A small, greasy side chain surrounded by exposed backbone poses a double problem: a binder has to cover the hydrocarbon while offering hydrogen bonds to peptide groups that would otherwise face water. This site on an antibiotic biosynthesis monooxygenase from an Actinomycetota bacterium presented that mixture to a nanobody.

Target sequence: MAYFVFVRFKVRPGTINSFLPELEKAAKSTRTEVGCLQYEYAIDAADENAVILFEKYVDLAAFEVHRSMDYLKSFRSAVSELFDGEPLIIRGAQ

Starting nanobody: QVQLQESGGGLVQAGESLRLSCAASGGTFSIISMGWFRQAPGKEREFVASIIWSDGSTYAMDFVKGRFTISRDNSKNTLYLQMNSLKPEDTAVYYCAANAPVPGSPLPVNELYWGQGTQVTVSS

Computed backbone of the complex, before any changes:
């Protein structure tokens, strides 16, 4: 069953231009995962300091592989100080 | 539309080796990555190993590291899985899969294309 992930990042004012390049690097790597079917993000239309992300994987196991990748650890390390609160993460299996 | 055909499965004794092949055809220029999955009777399909088609970078699950090697022949659009030191626990149907963009989609979405599978049976 496909596995879906929605994330909303909130970043501190003035940091969006530091955040987006790091997210794009992680996105490029994630899209090469054999089990990743979709990985898209955009700035929240209602909040210029928020970024919404949609992820889709072939199954939960593929998502667990994604979570284990070194480039995800690098992403989190690069952006953790930019956050304005913890990201919202919503997950579901179809 | 990408089409995949596995071969190389069979019955072997524990400790022996097998080499699986997966030939890709139809729309292969768009393949982003390929990989192997396996499914044992009564179990969920599990990821084994993958390769990024453009640069040959590989990833494999810990339970097969040191025993299984994924590789490719880019000129033949063929993926391989060399399986050494086989154990009865490796008995499964092995599936080749290819990740590629959905043709004509206005969104950056991919689809996973599957082969029909090849049986590997390892007896003790």
């Amino acid at each position: 069953m496909a596995y879906f992930v929605f994330v909303r990042f909130k970043v501190r004012p003035g940091t969006i231009n530091s955040f987006l390049p790091e997210l794009e690097k992680a996105a490029k790597s994630t899209r090469t995962e054999v089990g990743c079917l979709q990985y898209e993000y955009a700035i929240d239309a209602a909040d210029e300091n928020a970024v919404i992300l949609f992820e889709k994987y072939v199954d939960l196991a593929a998502f667990e592989v994604h979570r284990s990748m070194d480039y995800l650890k690098s992403f989190r390390s690069a952006v953790s100080e930019l956050f304005d609160g913890e990201p919202l993460i919503i997950r579901g299996a179809q | 539309q990408v089409q995949l055909q596995e071969s190389g499965g069979g019955l072997v004794q524990a400790g022996e080796s097998l080499r699986l092949s997966c030939a890709a055809s139809g729309g292969t220029f768009s393949i982003i990555s390929m990989g192997w999955f396996r499914q044992a009777p009564g179990k969920e399909r599990e990821f084994v190993a993958s390769i990024i088609w453009s640069d040959g970078s590989t990833y494999a699950m810990d339970f097969v590291k040191g025993r299984f090697t994924i590789s490719r022949d880019n000129s033949k659009n063929t993926l391989y899985l060399q399986m050494n030191s086989l154990k009865p626990e490796d008995t499964a149907v092995y599936y080749c899969a290819a990740n590629a963009p959905v043709p004509g989609s206005p969104l950056p979405v991919n689809e996973l294309y599957w082969g029909q599978g090849t049986q590997v049976t390892v007896s003790s």

Nothing was tested at the bench, so all structures and effects on binding here are computed predictions. Residues are numbered sequentially along each chain, without an antibody numbering scheme.

In the starting model, the target's Val34 sat in a loop, surrounded by the binder's Ser33, Phe37, Phe47, Ser50, Asn99 and Leu112. Other binder residues reached neighboring helices and a strand. A script chose the substitutions, and each mutant was compared with the parent sequence, meaning the best design up to that point.

## Mutant 1: positions 99 and 110

Tyrosine in place of Asn99, with glutamine in place of Asn110, was computed to be strongly unfavorable. Both positions lay in the binder's CDR3 loop. Asn99 had hydrogen-bonded to the backbone of target Glu33, Val34 and Cys36, while Asn110 had rested against target Leu37 and paired with it backbone to backbone. The mutant could not be placed reliably. A tyrosine ring may have been too bulky for Asn99's role, but the substitutions were not tested separately.

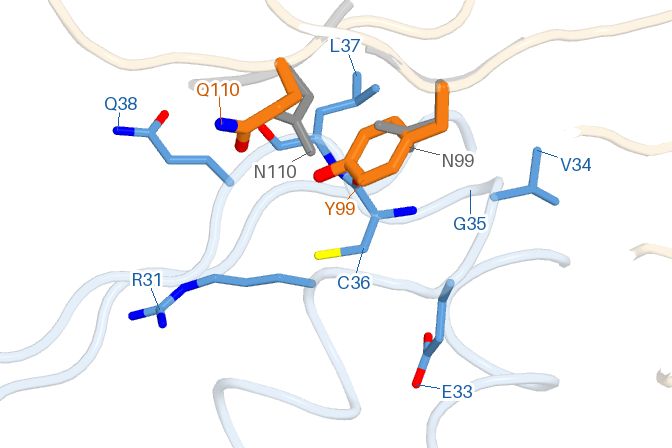
Tyr99 and Gln110 (orange) and the old asparagines (gray), overlaid in the parent pose near target Glu33, Val34, Cys36 and Leu37 (blue). These views use one predicted model apiece and draw its polar contacts as dashes; the discussion ignores those that don't recur across predictions.

## Mutant 2: positions 59 and 110

Putting tryptophan in place of both Tyr59 and Asn110 was computed to be highly unfavorable. Tyr59, in CDR2, had lain against target Val65 and Met69 and hydrogen-bonded to Ser68. Tryptophan lacks tyrosine's hydroxyl and adds bulk at both positions, though without a dependable pose neither explanation could be checked.

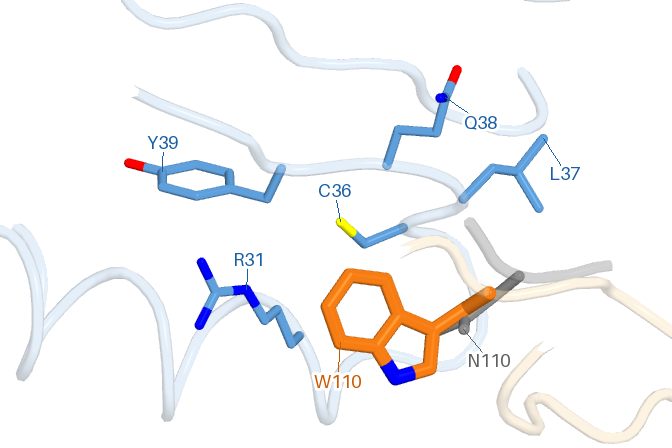
Tryptophan in place of Asn110, with target Arg31, Leu37 and Gln38.

## Mutant 3: positions 50 and 110

With tyrosine in place of Ser50 and tryptophan in place of Asn110, the computed result was sharply unfavorable. Ser50, in CDR2, had formed part of the wall around target Val34. No convincing complex emerged. A ring at position 50 might have filled the space the valine needed, although the tryptophan could also have contributed.

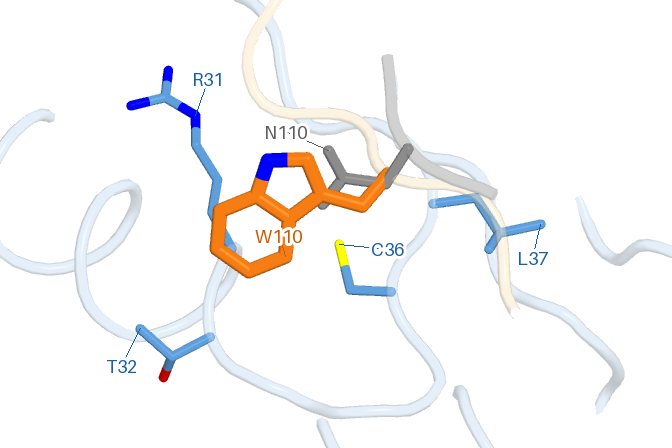
Tryptophan in place of Asn110, laid onto the parent pose beside target Arg31 and Leu37.

## Mutant 4: positions 29 and 99

Serine in place of Phe29 and leucine in place of Asn99 were together computed to be very unfavorable. Phe29, in CDR1, had made no consistent target contact, but may have supported its own loop. Leucine is about the size of asparagine, yet its side chain cannot hydrogen-bond to the target backbone. Either loss could explain why the mutant found no settled position.

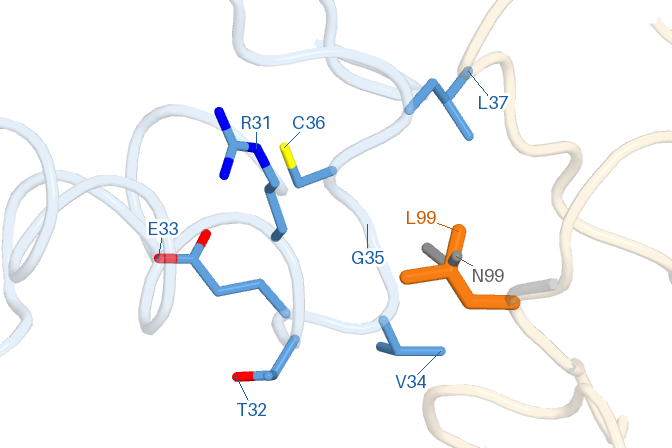
Leucine in place of Asn99, overlaid on the parent pose near target Glu33, Val34 and Cys36.

## Mutant 5: positions 99 and 110

This mutant carried tyrosine in place of Asn99 and tryptophan in place of Asn110, and was computed to be strongly unfavorable. Compact amides beside target Val34 and Leu37 had become large aromatics. Crowding and lost hydrogen bonds were plausible causes, but the new arrangement was too uncertain to read.

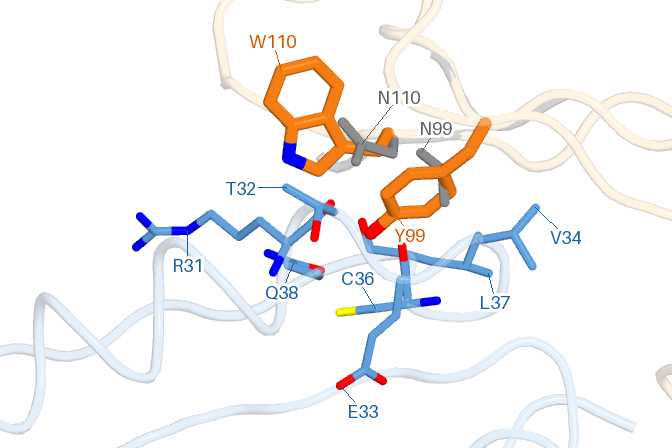
Tyr99 and Trp110 in place of the asparagines, laid onto the parent pose near target Val34, Cys36 and Leu37.

## Mutant 6: position 33

On its own, isoleucine in place of Ser33 was computed to be highly unfavorable. This CDR1 serine had hydrogen-bonded to the backbone of target Thr32 while touching Val34. Isoleucine removed the hydroxyl and added branched hydrocarbon, probably a poor match for a close, polar contact. No reliable pose remained.

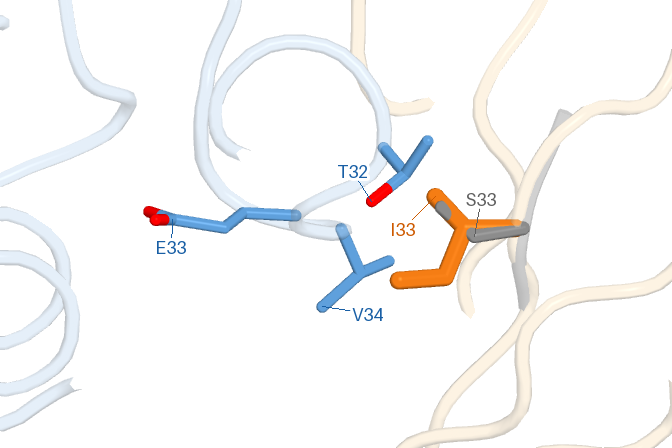
Isoleucine in place of Ser33, overlaid on the parent pose beside target Thr32, Glu33 and Val34.

## Mutant 7: positions 32 and 111

The pairing of serine in place of Ile32 with tyrosine in place of Glu111 was computed to be very unfavorable. Ile32, in CDR1, had leaned on target Thr32, whereas Glu111, in CDR3, had only grazed Leu37. Reduced nonpolar cover for Thr32 may have mattered, but the mutant's placement was unresolved and neither substitution could be singled out.

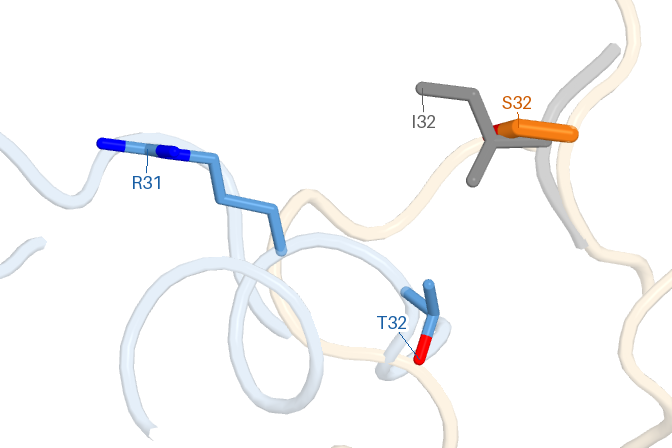
Serine in place of Ile32, laid onto the parent pose near target Arg31 and Thr32.

## Mutant 8: position 33

Valine in place of Ser33 was computed to be strongly unfavorable. Though smaller than isoleucine, it likewise gave no trustworthy complex. Both residues branch close to the backbone and lack a hydroxyl, suggesting that the spot beside target Thr32 and Val34 needed serine's small size, its polarity, or both.

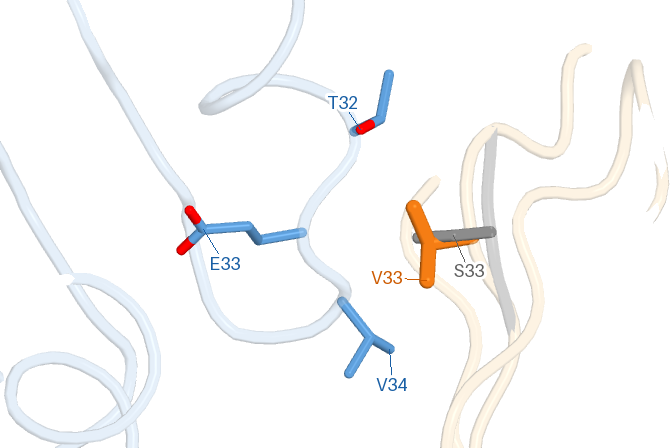
Valine in place of Ser33, overlaid on the parent pose beside target Thr32, Glu33 and Val34.

## Mutant 9: positions 32 and 59

For tyrosine in place of Ile32 plus arginine in place of Tyr59, the computed effect was heavily unfavorable. The first enlarged a side chain that had met target Thr32. The second put a flexible, charged group where a ring had covered the nonpolar Val65 and Met69. Either could have spoiled the fit, and the new contacts could not be established.

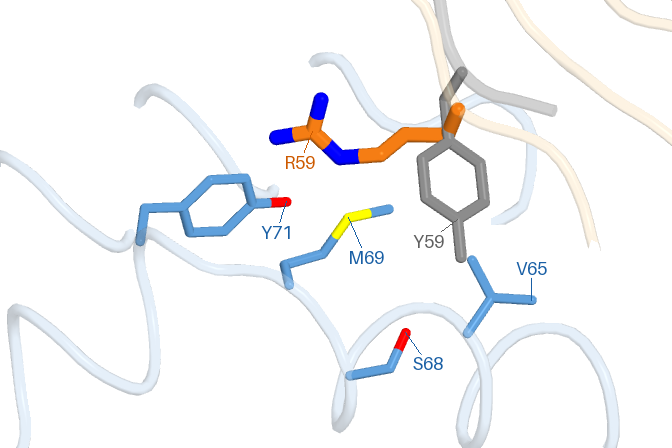
Arginine in place of Tyr59, with target Val65, Ser68 and Met69.

## Mutant 10: position 99

Glycine in place of Asn99 was computed to be sharply unfavorable. It removed the side chain that had met the target backbone around Val34, and no well-defined pose survived. Added bulk could not be blamed here. Glycine may have loosened CDR3, but the feature it shared with tyrosine and leucine was the missing amide.

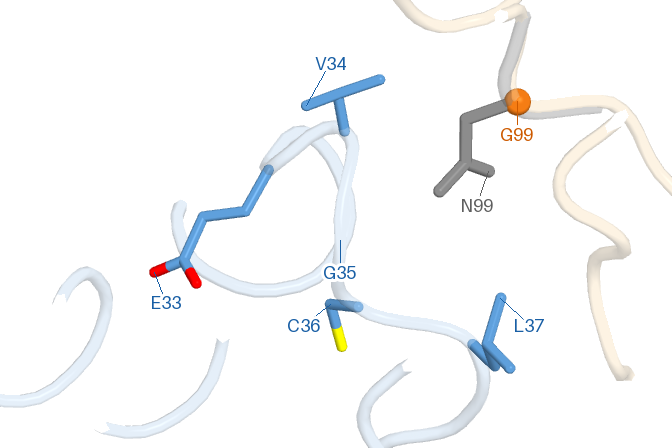
Glycine in place of Asn99, laid onto the parent pose near target Glu33, Val34 and Cys36.

## Mutant 11: positions 32 and 99

Alanine in place of Ile32, combined with methionine in place of Asn99, was computed to be unfavorable. The nanobody adopted a different pose. Where the old residues had engaged target Thr32 and the Val34 loop, Ala32 only brushed Glu40, and Met99 lay against Glu40 and Ala42. The shift was consistent with Asn99 helping to position the binder, although position 32 had changed too.

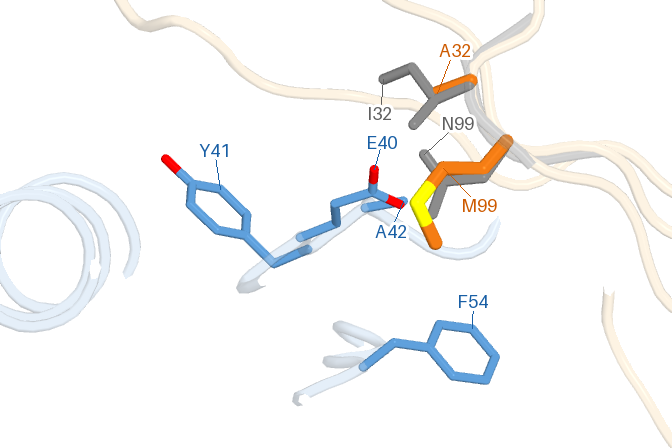
Met99 and Ala32 in place of Asn99 and Ile32, with the old binder laid onto the new pose near target Glu40 and Ala42.

## Mutant 12: position 52

Introducing tyrosine in place of Ile52 was computed to be very unfavorable. The CDR2 isoleucine had sat against Thr32 in a target helix. The mutant had no clear binding geometry, perhaps because a long, rigid ring did not fit a space suited to a compact aliphatic group.

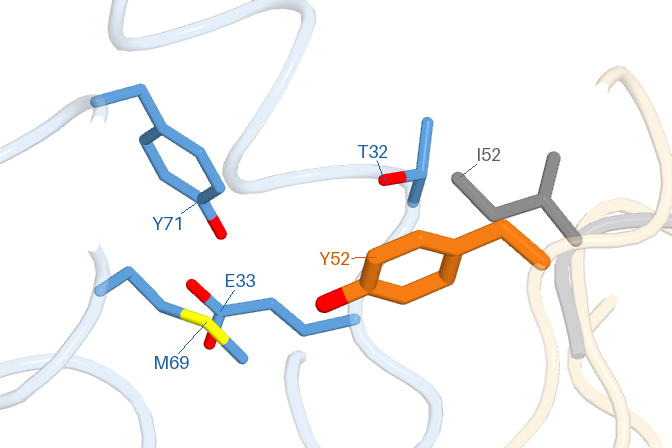
Tyrosine in place of Ile52, with target Thr32, Glu33, Met69 and Tyr71.

## Mutant 13: positions 59 and 110

Isoleucine in place of Tyr59 and valine in place of Asn110 were jointly computed to be highly unfavorable. Isoleucine kept hydrophobic character but lacked the reach and hydroxyl that tyrosine had offered target Met69 and Ser68. Valine's branching might also have disturbed the backbone pairing with Leu37. With the pose uncertain, both ideas remained conjecture.

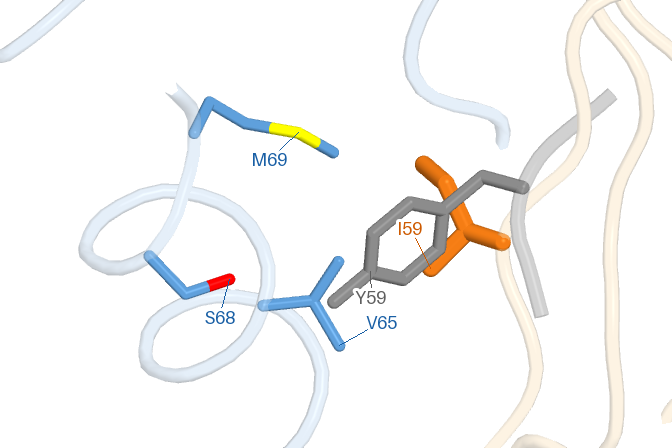
Isoleucine in place of Tyr59, with target Val65, Ser68 and Met69.

## Mutant 14: positions 52 and 110

Valine in place of Ile52, with histidine in place of Asn110, was computed to be favorable, and this mutant became the parent sequence. Val52 still touched target Thr32, and His110 kept both the packing and the backbone hydrogen bond with Leu37. Valine preserved aliphatic character and histidine preserved polarity, but the unchanged contacts did not explain the gain or show which substitution supplied it.

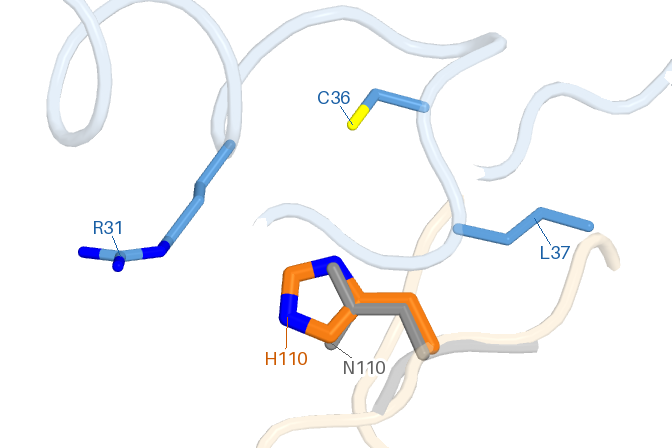
Histidine in place of Asn110, with target Arg31, Cys36 and Leu37.

## Mutant 15: position 108

With histidine in place of Pro108, the computed effect was favorable, and the substitution joined Val52 and His110 in the parent sequence. The CDR3 proline had simply rested against target Glu40. His108 kept that contact, reached Arg31, and hydrogen-bonded to Glu40 through both backbone and side chain. Proline has no backbone NH, whereas histidine offers that donor as well as a polar ring, which probably suited the glutamate's carboxylate.

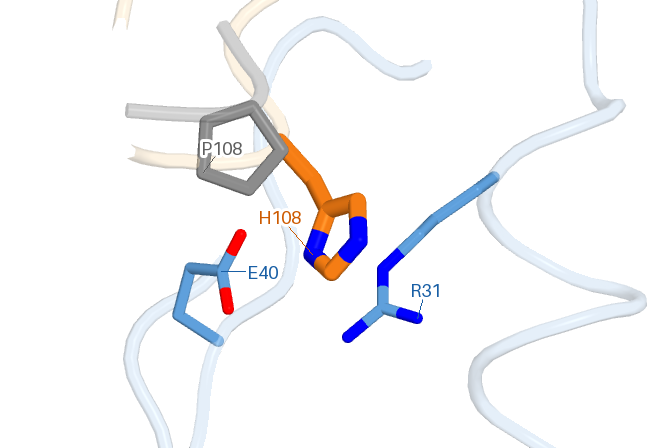
Histidine in place of Pro108, with target Arg31 and Glu40.

## Mutant 16: position 35

Serine in place of the binder's Gly35 was computed to be strongly unfavorable, leaving the parent sequence unchanged. This CDR1 glycine had made only glancing contact with target Val34, yet the mutant could not be positioned with confidence. Even a small side chain may have crowded the pocket or altered the local backbone.

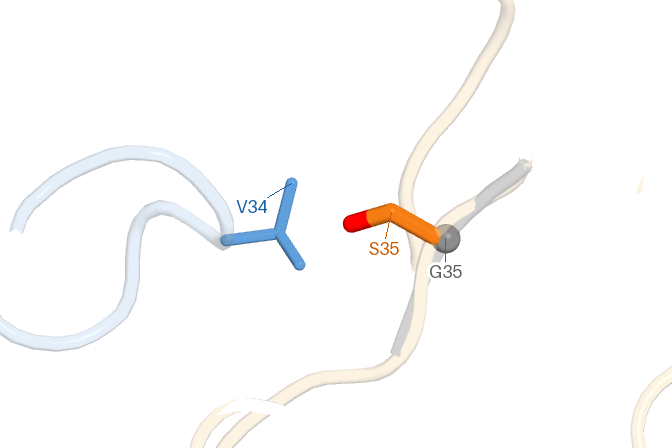
Serine in place of binder Gly35, overlaid on the parent pose beside target Val34.

## What the predictions favored

The best design was mutant 15, carrying valine in place of Ile52, histidine in place of Pro108 and histidine in place of Asn110. It was computed to be far more favorable than the start, with a confidently predicted interface in which His110 also touched target Arg31.

Final sequence: QVQLQESGGGLVQAGESLRLSCAASGGTFSIISMGWFRQAPGKEREFVASIVWSDGSTYAMDFVKGRFTISRDNSKNTLYLQMNSLKPEDTAVYYCAANAPVPGSPLHVHELYWGQGTQVTVSS

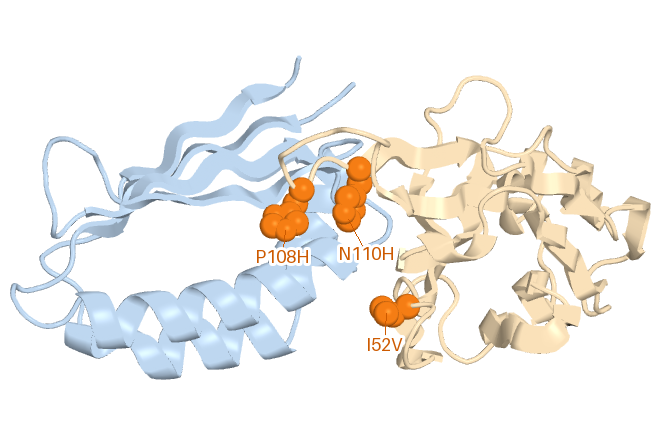
The whole final complex, with the target pale blue, the binder pale orange, and the Val52, His108 and His110 side chains as orange spheres.

At the center, the predictions favored a close-fitting pocket for target Val34. The binder's Phe37, Phe47 and Leu112 supplied hydrophobic surface, Gly35 and Ser50 stayed small, and Ser33 and Asn99 offered a hydroxyl and an amide to the target backbone. Around it, aliphatic Ile32 and Val52 covered target Thr32, while Tyr59 met Met69 and Met61 met Val65. Several of these roles rested on the modelled structure alone, since positions 37, 47, 61 and 112 were never varied.

Along the target strand, the predictions favored hydrogen-bond donors at binder position 108, facing Glu40, and accommodated histidine at 110 with its backbone still paired to Leu37. They argued against replacing Asn99, putting branched hydrocarbons at 33, adding a side chain at 35 or placing a large ring at 52. Changes at 32, 50 and 59, and tryptophan at 110, also fared poorly, but were only seen in pairs. For better predicted binding, the pattern was to preserve the small and polar residues around target Val34 and add hydrogen bonds at the edge of the site.